Interviewer: A tryptophan beside a glycine-rich loop marks this site on our target, a DUF3127 domain-containing protein from Bacteroidota.

The target sequence: MSTEITGKVVKILPEQKGQGKNGTWVKQEFVIETMDQYPKKACFSAWGDKTAAIKQLITGDEITVSFNIESREYNERWYTDLRAWKIVKGSQTTSSPNINDAPPLSENDIPPEEESSDLPF

The starting minibinder: SLEKKEAIKDINMALSFLDEMEEQGDKSPAGIFDAANFAKDALREYGYSQYVARVDRAAFNLRSLIRALEKIRKEIEN

The predicted pose of the binder on its target:
Amino acid sequence: MSTEITGKVVKILPEQKGQGKNGTWVKQEFVIETMDQYPKKACFSAWGDKTAAIKQLITGDEITVSFNIESREYNERWYTDLRAWKIVKGSQTTSSPNINDAPPLSENDIPPEEESSDLPF
Amino acid sequence: SLEKKEAIKDINMALSFLDEMEEQGDKSPAGIFDAANFAKDALREYGYSQYVARVDRAAFNLRSLIRALEKIRKEIEN
């Protein structure tokens, strides 16, 4: 099940790593904010070789994240995990980010643009 | 095969993370779920989906998840 979302990087958390008798591990998290009318933050994690793309990110980068989503119940609470497996800089030709074809947010509150062109000055 | 090698590599990474949790006395559900979900993703990706339910059932505590992953690794290696 392939899911993608596009947003702006707002935080890159420190890489976590360690080792044990079965070898080494590495994990890193990052947060994006969607750029629609009602912005939302999403925190993604990546493991192992998938963390290499995170090292190329800086805050403010526009990226498209391909991820897996899975939730588990523990003590009658649901915990959701977003695991990134592909990161691409810039907006791609892929569909707009959504969760199973959800429509984009309403455009009723269009930002003002009277400052763009055609000012009397 | 390449799929076998990649699956074992990711299982070893999950086990390494869980081993460190065990050494530190960390039994947090979030860490257990992180490692389990990572392992399940790898098993699905590399053609070992038959093991996913076993990982899922074992992820109720740290020790059971470690044991399940170790056994799955041995089965894949054979």
């Amino acid at each position: 099940m392939s899911t993608e979302i596009t947003g702006k990087v707002v935080k890159i958390l420190p890489e976590q790593k360690g080792q044990g008798k079965n070898g080494t591990w590495v994990k890193q998290e990052f947060v994006i904010e969607t750029m629609d009318q009602y912005p939302k933050k999403a925190c993604f994690s990546a493991w192992g070789d998938k963390t290499a793309a995170i090292k190329q990110l800086i805050t403010g980068d526009e990226i498209t994240v391909s991820f897996n989503i899975e939730s588990r119940e523990y003590n009658e609470r649901w915990y959701t995990d977003l695991r990134a497996w592909k990161i691409v800089k810039g907006s791609q030709t892929t569909s707009s980010p959504n969760i199973n074809d959800a429509p984009p947010l309403s455009e009723n509150d269009i930002p003002p643009e009277e400052e763009s062109s055609d000012l009397p000055f | 095969s390449l799929e076998k090698k990649e699956a074992i590599k990711d299982i070893n990474m999950a086990l390494s993370f869980l081993d460190e949790m065990e050494e530190q006395g960390d039994k947090s559900p979030a860490g257990i779920f992180d490692a389990a979900n990572f392992a399940k993703d790898a098993l699905r990706e590399y053609g070992y989906s038959q093991y996913v339910a076993r990982v899922d059932r074992a992820a109720f505590n740290l020790r059971s998840l470690i044991r399940a992953l170790e056994k799955i690794r041995k089965e894949i290696e054979n």

How do they meet?

Designer: That tryptophan, Trp25, and the target's Trp47 meet the binder's first helix. Its second helix lies across strands bearing tyrosines and charged residues. All structures and outcomes here are computed, not measured.

Interviewer: Could you tell me whether P29L tends to improve or spoil predicted binding?

Designer: It spoils it badly. Binder Pro29, in helix 2, rests against target Tyr74, and with leucine no reliable pose emerges. Proline's compact, rigid ring may suit that spot.

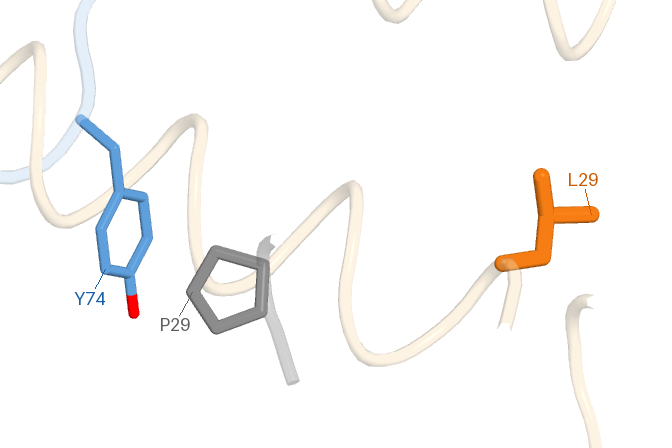
P29L overlaid on the earlier pose near target Tyr74, with the old side chain gray, the new orange and target residues blue. Each close-up shows one of several predicted models, with close polar atoms joined by dashes; a bond that most other predictions lack is treated as absent in the text.

Interviewer: Is the candidate with F17M, P29R and D56N predicted to bind more strongly than the current lead?

Designer: No, far more weakly. All three positions keep their target partners, though binder residue 56 trades its salt bridge with target Arg72 for a hydrogen bond. That loss or the missing proline could matter, but neither is isolated here.

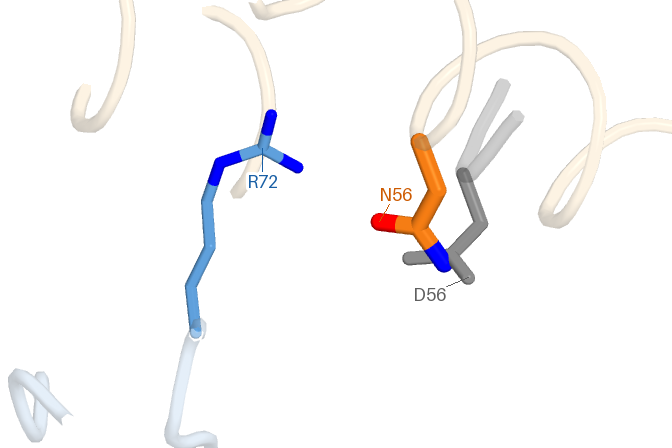
D56N beside target Arg72.

Interviewer: Is modelled binding preserved, improved or reduced following F33D, D34E and F38L?

Designer: Greatly reduced. In the current lead, Phe33 lies against target Arg72, Tyr74 and Tyr79, Asp34 pairs with target Lys27, and Phe38 touches target Trp47. The candidate has no dependable pose. Burying a charge at position 33 may be costly, though the mutations cannot be separated.

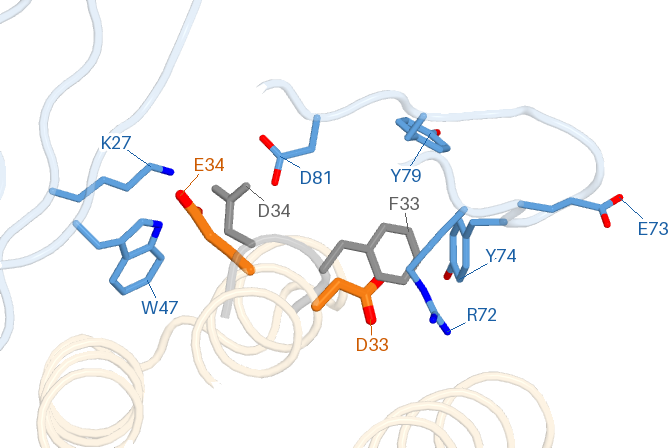
D34E and F33D overlaid on the earlier pose, with target Lys27, Arg72, Tyr74 and Tyr79.

Interviewer: Would F38H, D41L and D56N hurt the binder's predicted grip?

Designer: Yes, severely, leaving its placement uncertain. Binder Asp41 and Asp56 form salt bridges with target Arg83 and Arg72, respectively, which neutral replacements cannot make. Histidine also brings polarity to the contact with target Trp47. Any of these might contribute.

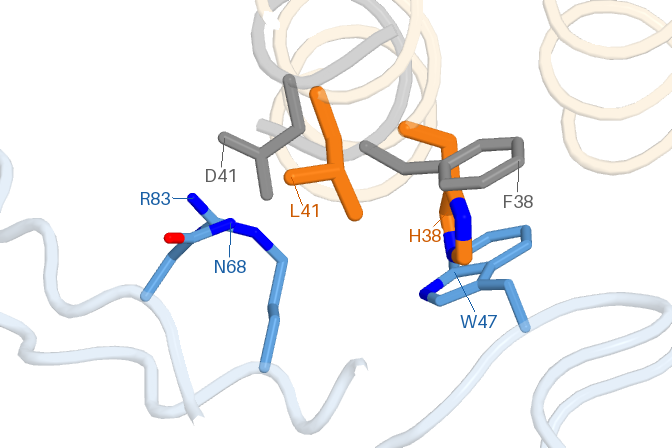
D41L and F38H overlaid on the earlier pose, with target Trp47, Asn68 and Arg83.

Interviewer: Tell me plainly whether F17L helps or harms predicted binding.

Designer: It harms it greatly. Binder Phe17, in helix 1, nestles against target Trp25 and Trp47, and leucine yields no convincing complex. Being hydrophobic is apparently not enough here.

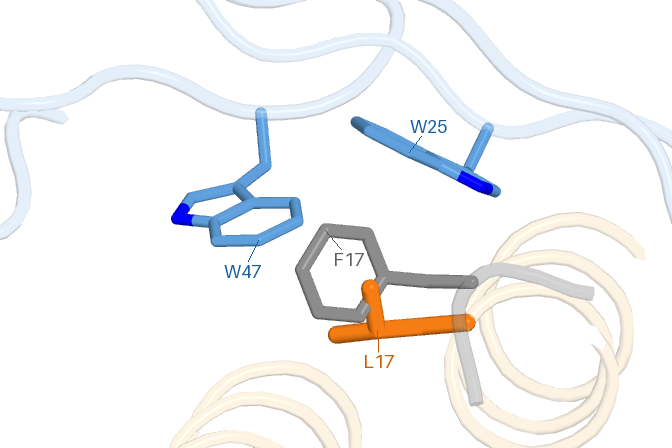
F17L beside target Trp25 and Trp47.

Interviewer: Does E45D tend to improve or spoil modelled binding?

Designer: It tends to spoil it. Binder Glu45, in helix 2, only grazes target Lys50, and the shorter aspartate makes no lasting contact. So small a change doesn't explain the decline.

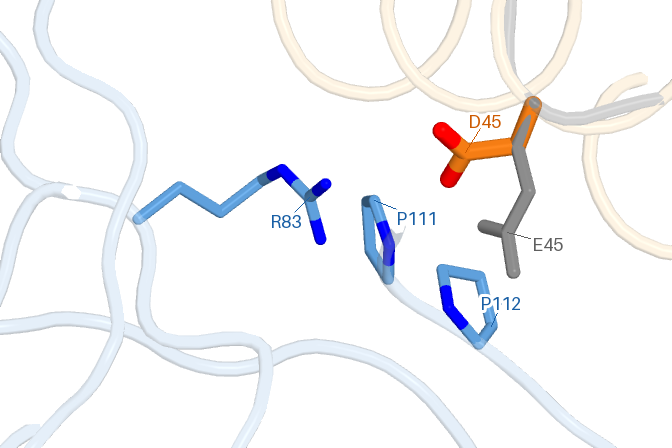
E45D with the old binder overlaid on the new pose, showing target Arg83, Pro111 and Pro112.

Interviewer: Do E20D, A59I and R73K make a stronger predicted binder than the current lead?

Designer: No, a weaker one. Binder Asp20 keeps a hydrogen bond to target Trp25 but loses glutamate's packing there and its bond to the target's Gln19 backbone. Binder Ile59 leans on target Arg72, and Lys73 keeps the bond to target Asn22. Shorter reach at position 20 is only one possible cause.

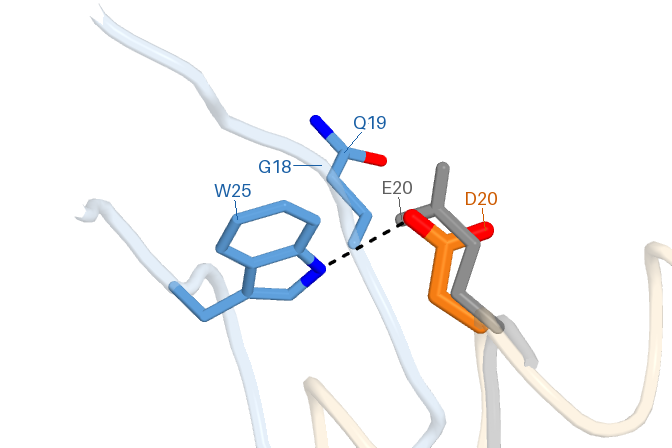
E20D beside target Gly18, Gln19 and Trp25.

Interviewer: Following F17Y, is computed binding preserved, improved or reduced?

Designer: Preserved. Tyrosine sits against both target tryptophans as phenylalanine does, suggesting room for its hydroxyl. The starting design remains the current lead.

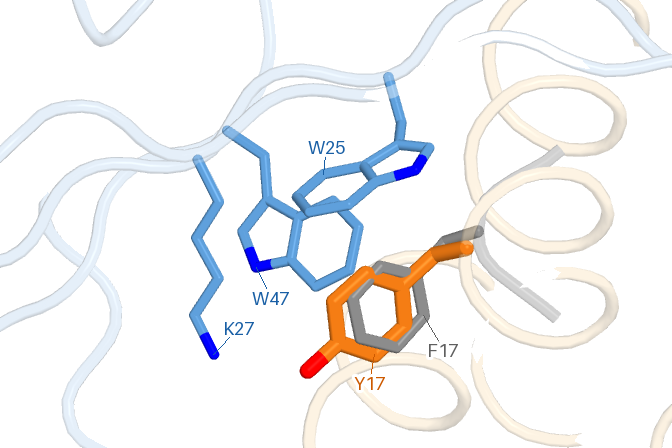
F17Y beside target Trp25, Lys27 and Trp47.

Interviewer: Would D34E hurt the binder's grip?

Designer: No, it is predicted to improve it, and this becomes the current lead. Binder Glu34, in helix 2, keeps the salt bridge to target Lys27. Its extra length may ease that pairing, but the contacts show no clear gain: it now approaches the like charge of target Glu29 as well as Asp81.

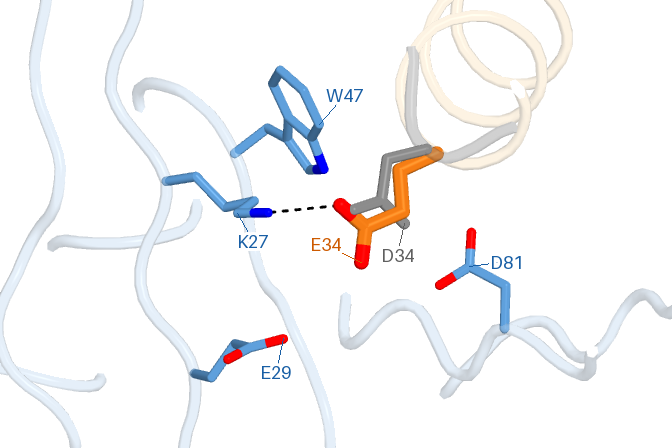
D34E among target Lys27, Glu29, Trp47 and Asp81.

Interviewer: Plainly, do M13L, E20A and F38V help or harm predicted binding?

Designer: They harm it greatly, and no trustworthy pose remains. Binder Met13 touches both target tryptophans, Glu20 hydrogen-bonds to target Trp25, and Phe38 meets target Trp47. Alanine cannot make that bond, and altering all three contacts together may be too much.

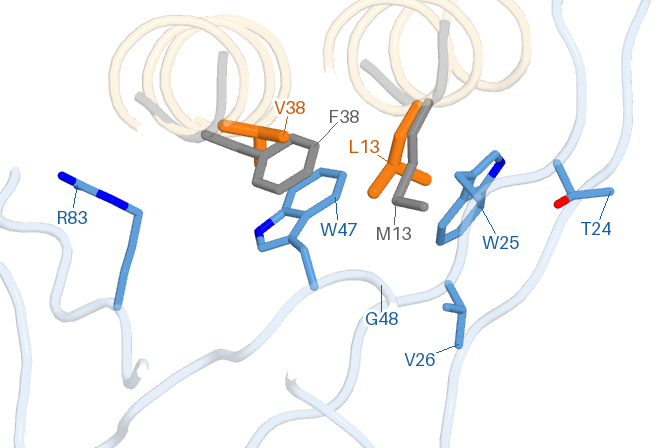
M13L and F38V overlaid on the earlier pose, with target Trp25, Trp47 and Gly48.

Interviewer: Could you say whether F17D improves or spoils expected binding?

Designer: It spoils it severely, with no settled pose. Aspartate replaces the ring lying against target Trp25 and Trp47 with a small charged group, probably sacrificing packing while being costly to pull out of water.

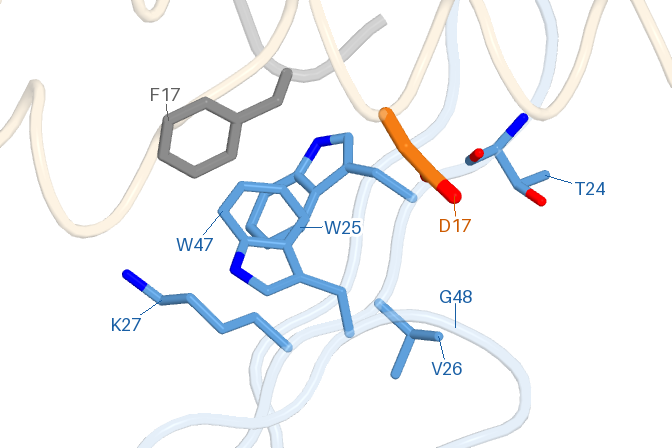
F17D overlaid on the earlier pose, with target Trp25, Lys27 and Trp47.

Interviewer: Is the candidate with D19E, F38V and R63K a stronger binder than the current lead?

Designer: Yes, it is predicted stronger, and all three mutations carry forward alongside D34E. Binder Glu19 keeps the hydrogen bond to target Asn22 and also reaches Lys21 in that loop. Binder Val38 still touches target Trp47, which binder Glu34 now meets too, perhaps because valine leaves room. Binder position 63 has no persistent contact either way. No single mutation can take the credit.

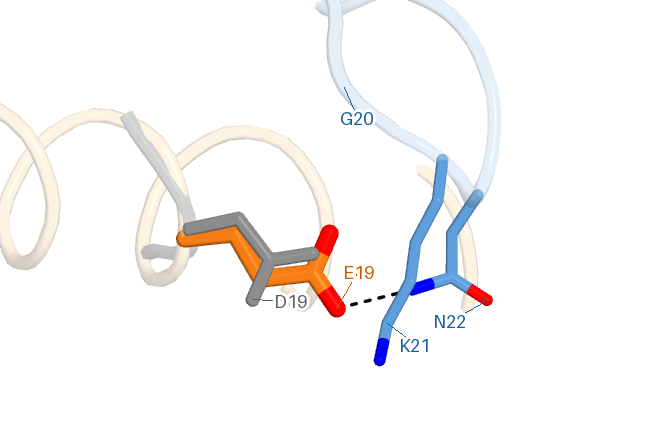
D19E beside target Gly20, Lys21 and Asn22.

Interviewer: Is predicted binding preserved, improved or reduced following E20D alone?

Designer: Preserved, so the current lead stays. Binder Asp20 loses the bond to the target's Gln19 backbone but retains both packing and hydrogen bonding with target Trp25. The backbone bond seems dispensable in this setting.

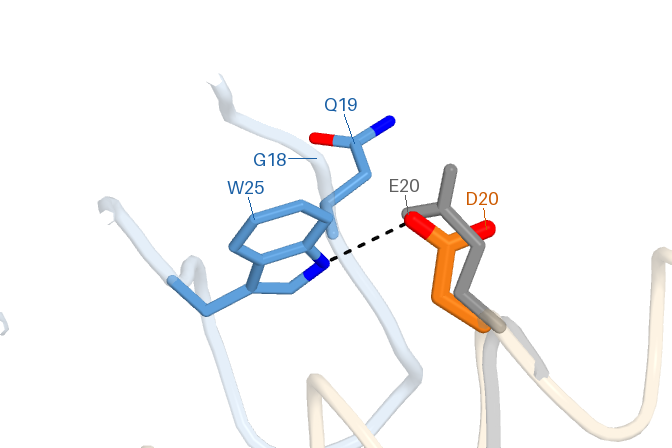
E20D with target Gly18, Gln19 and Trp25.

Interviewer: Would D10E, M13L and R54E hurt the modelled grip?

Designer: Yes, sharply, and the binder cannot be placed reliably. Of these binder residues, only Met13 steadily touches the target, at Trp25, Trp47 and Gly48. Still, the other mutations, including a charge reversal in helix 3, could disturb the binder itself.

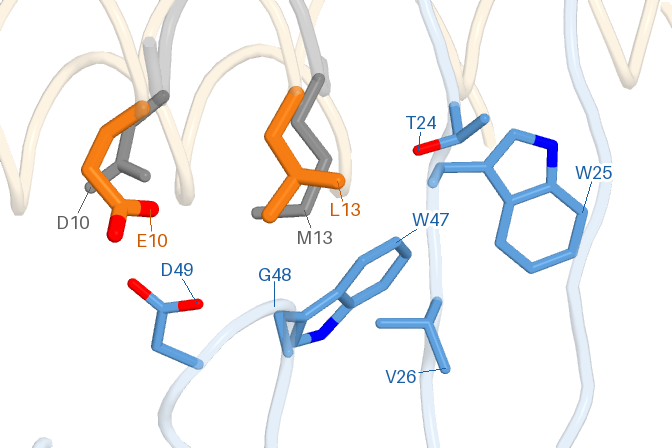
M13L and D10E overlaid on the earlier pose, with target Trp25, Trp47, Gly48 and Asp49.

Interviewer: Tell me plainly whether M13L, E20D and F60D help or harm.

Designer: Neither, really, in the prediction. Binder Leu13 keeps both target tryptophans but loses Gly48, while binder Asp20 again holds target Trp25. Binder Asp60 turns a glancing contact with target Arg72 into a salt bridge. Leucine can therefore fit at 13, although gains and losses may cancel.

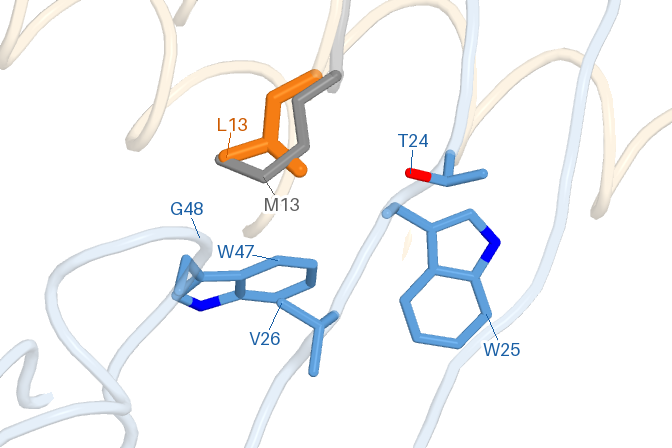
M13L beside target Trp25, Trp47 and Gly48.

Interviewer: Do M13F, F33L and N37T tend to improve or spoil computed binding?

Designer: They spoil it badly. Binder Phe13 loses target Trp47, Leu33 shifts from target Arg72 toward Thr80 and Asp81, and Thr37 loses asparagine's hydrogen bond to target Asp81. With both helices affected, the cause stays unresolved.

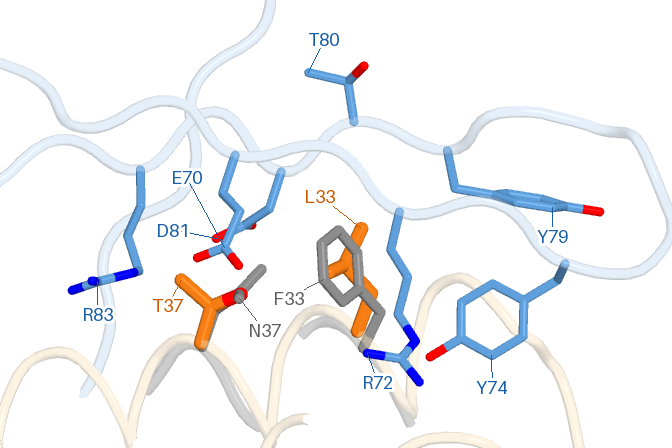
F33L and N37T among target Glu70, Arg72, Tyr79, Asp81 and Arg83.

Interviewer: Do L15A, F17I and A59G give a stronger predicted binder than the current lead?

Designer: No, an equivalent one. Binder Ala15 gives up contact with target Asn22, position 59 still just brushes target Arg72, and Ile17 meets both target tryptophans. A ring at 17 thus seems optional. Isoleucine's shape may fit better than leucine's, but the surrounding sequences also differ.

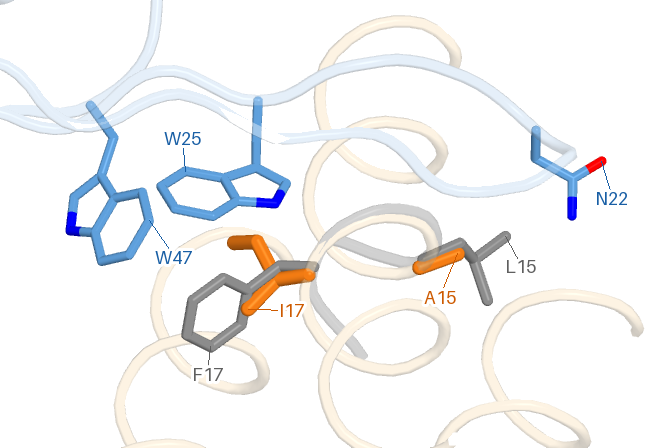
F17I and L15A with target Asn22, Trp25 and Trp47.

Interviewer: After F33V, is expected binding preserved, improved or reduced?

Designer: Preserved. Binder Phe33 spans target Glu70, Ser71, Arg72 and Tyr79, whereas valine keeps only Arg72. Binder Asn37 gains a hydrogen bond to the target's Glu70 backbone, which may compensate.

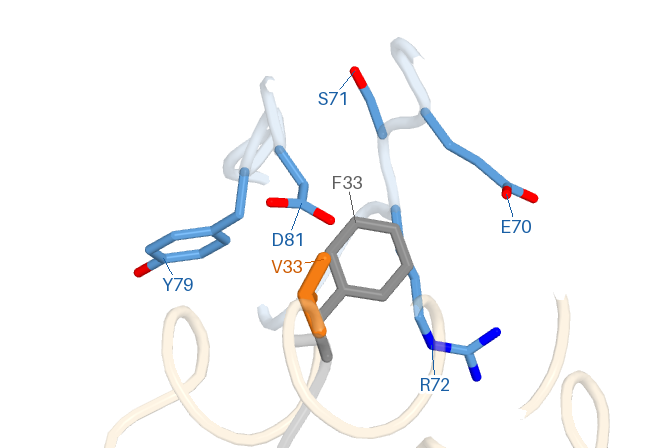
F33V among target Glu70, Ser71, Arg72 and Tyr79.

Interviewer: Would D41E, F60V and E70N hurt the binder's grip?

Designer: No, predicted binding holds steady. Binder Glu41 retains the hydrogen bond to target Asn68 and the salt bridge to target Arg83, so either acid seems to serve. Binder Val60 remains peripheral, and replacing the binder's own Glu70 removes only a faint contact with target Lys21.

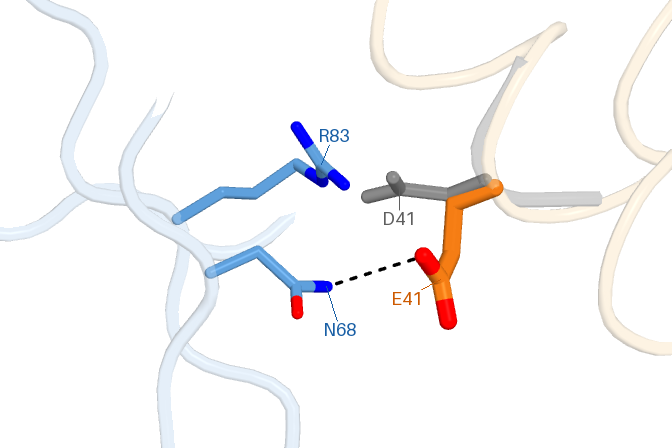
D41E beside target Asn68 and Arg83.

Interviewer: Which design comes out best overall?

Designer: The one carrying D19E, D34E, F38V and R63K. It is predicted to bind far better than the start, with a confidently modelled interface.

Its sequence: SLEKKEAIKDINMALSFLEEMEEQGDKSPAGIFEAANVAKDALREYGYSQYVARVDRAAFNLKSLIRALEKIRKEIEN

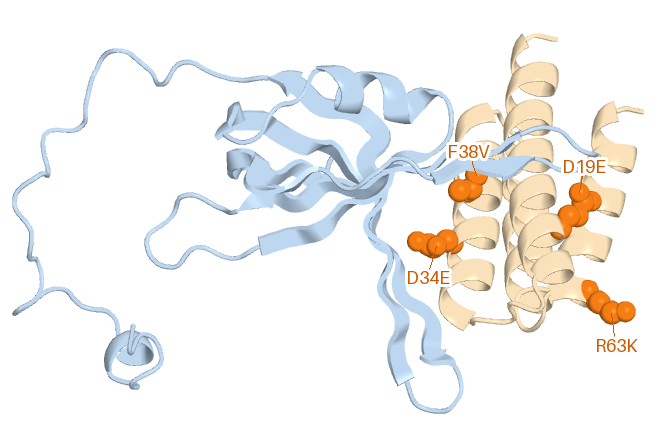
The final complex, with the target pale blue, the binder pale orange and side chains that differ from the start as orange spheres.

Interviewer: What does this target want from a binder?

Designer: The predictions favor well-fitted hydrophobic side chains against target Trp25 and Trp47. Binder position 17 takes phenylalanine or tyrosine, and isoleucine in one combination. Methionine suits 13, where leucine holds up in only one combination, and valine suffices at 38 in the best design. Along helix 2, they favor proline at 29 against the target's tyrosines, and phenylalanine or valine at 33.

Around that core, they favor acids on the binder: glutamate at 34 for target Lys27, the one improvement isolated to a single mutation, and either acid at 20 for target Trp25 and at 41 for target Arg83. The best design also sets Glu19 against the target's loop and Asp56 against target Arg72, while its Lys9 pairs with target Asp49, and its Lys40 and Arg44 with target Glu70.

They disfavor leucine or aspartate at binder position 17, leucine at 29 and aspartate at 45. Combinations that put a charge at 33 or remove the acids at 20, 41 or 56 also fare poorly, though the individual causes are less certain.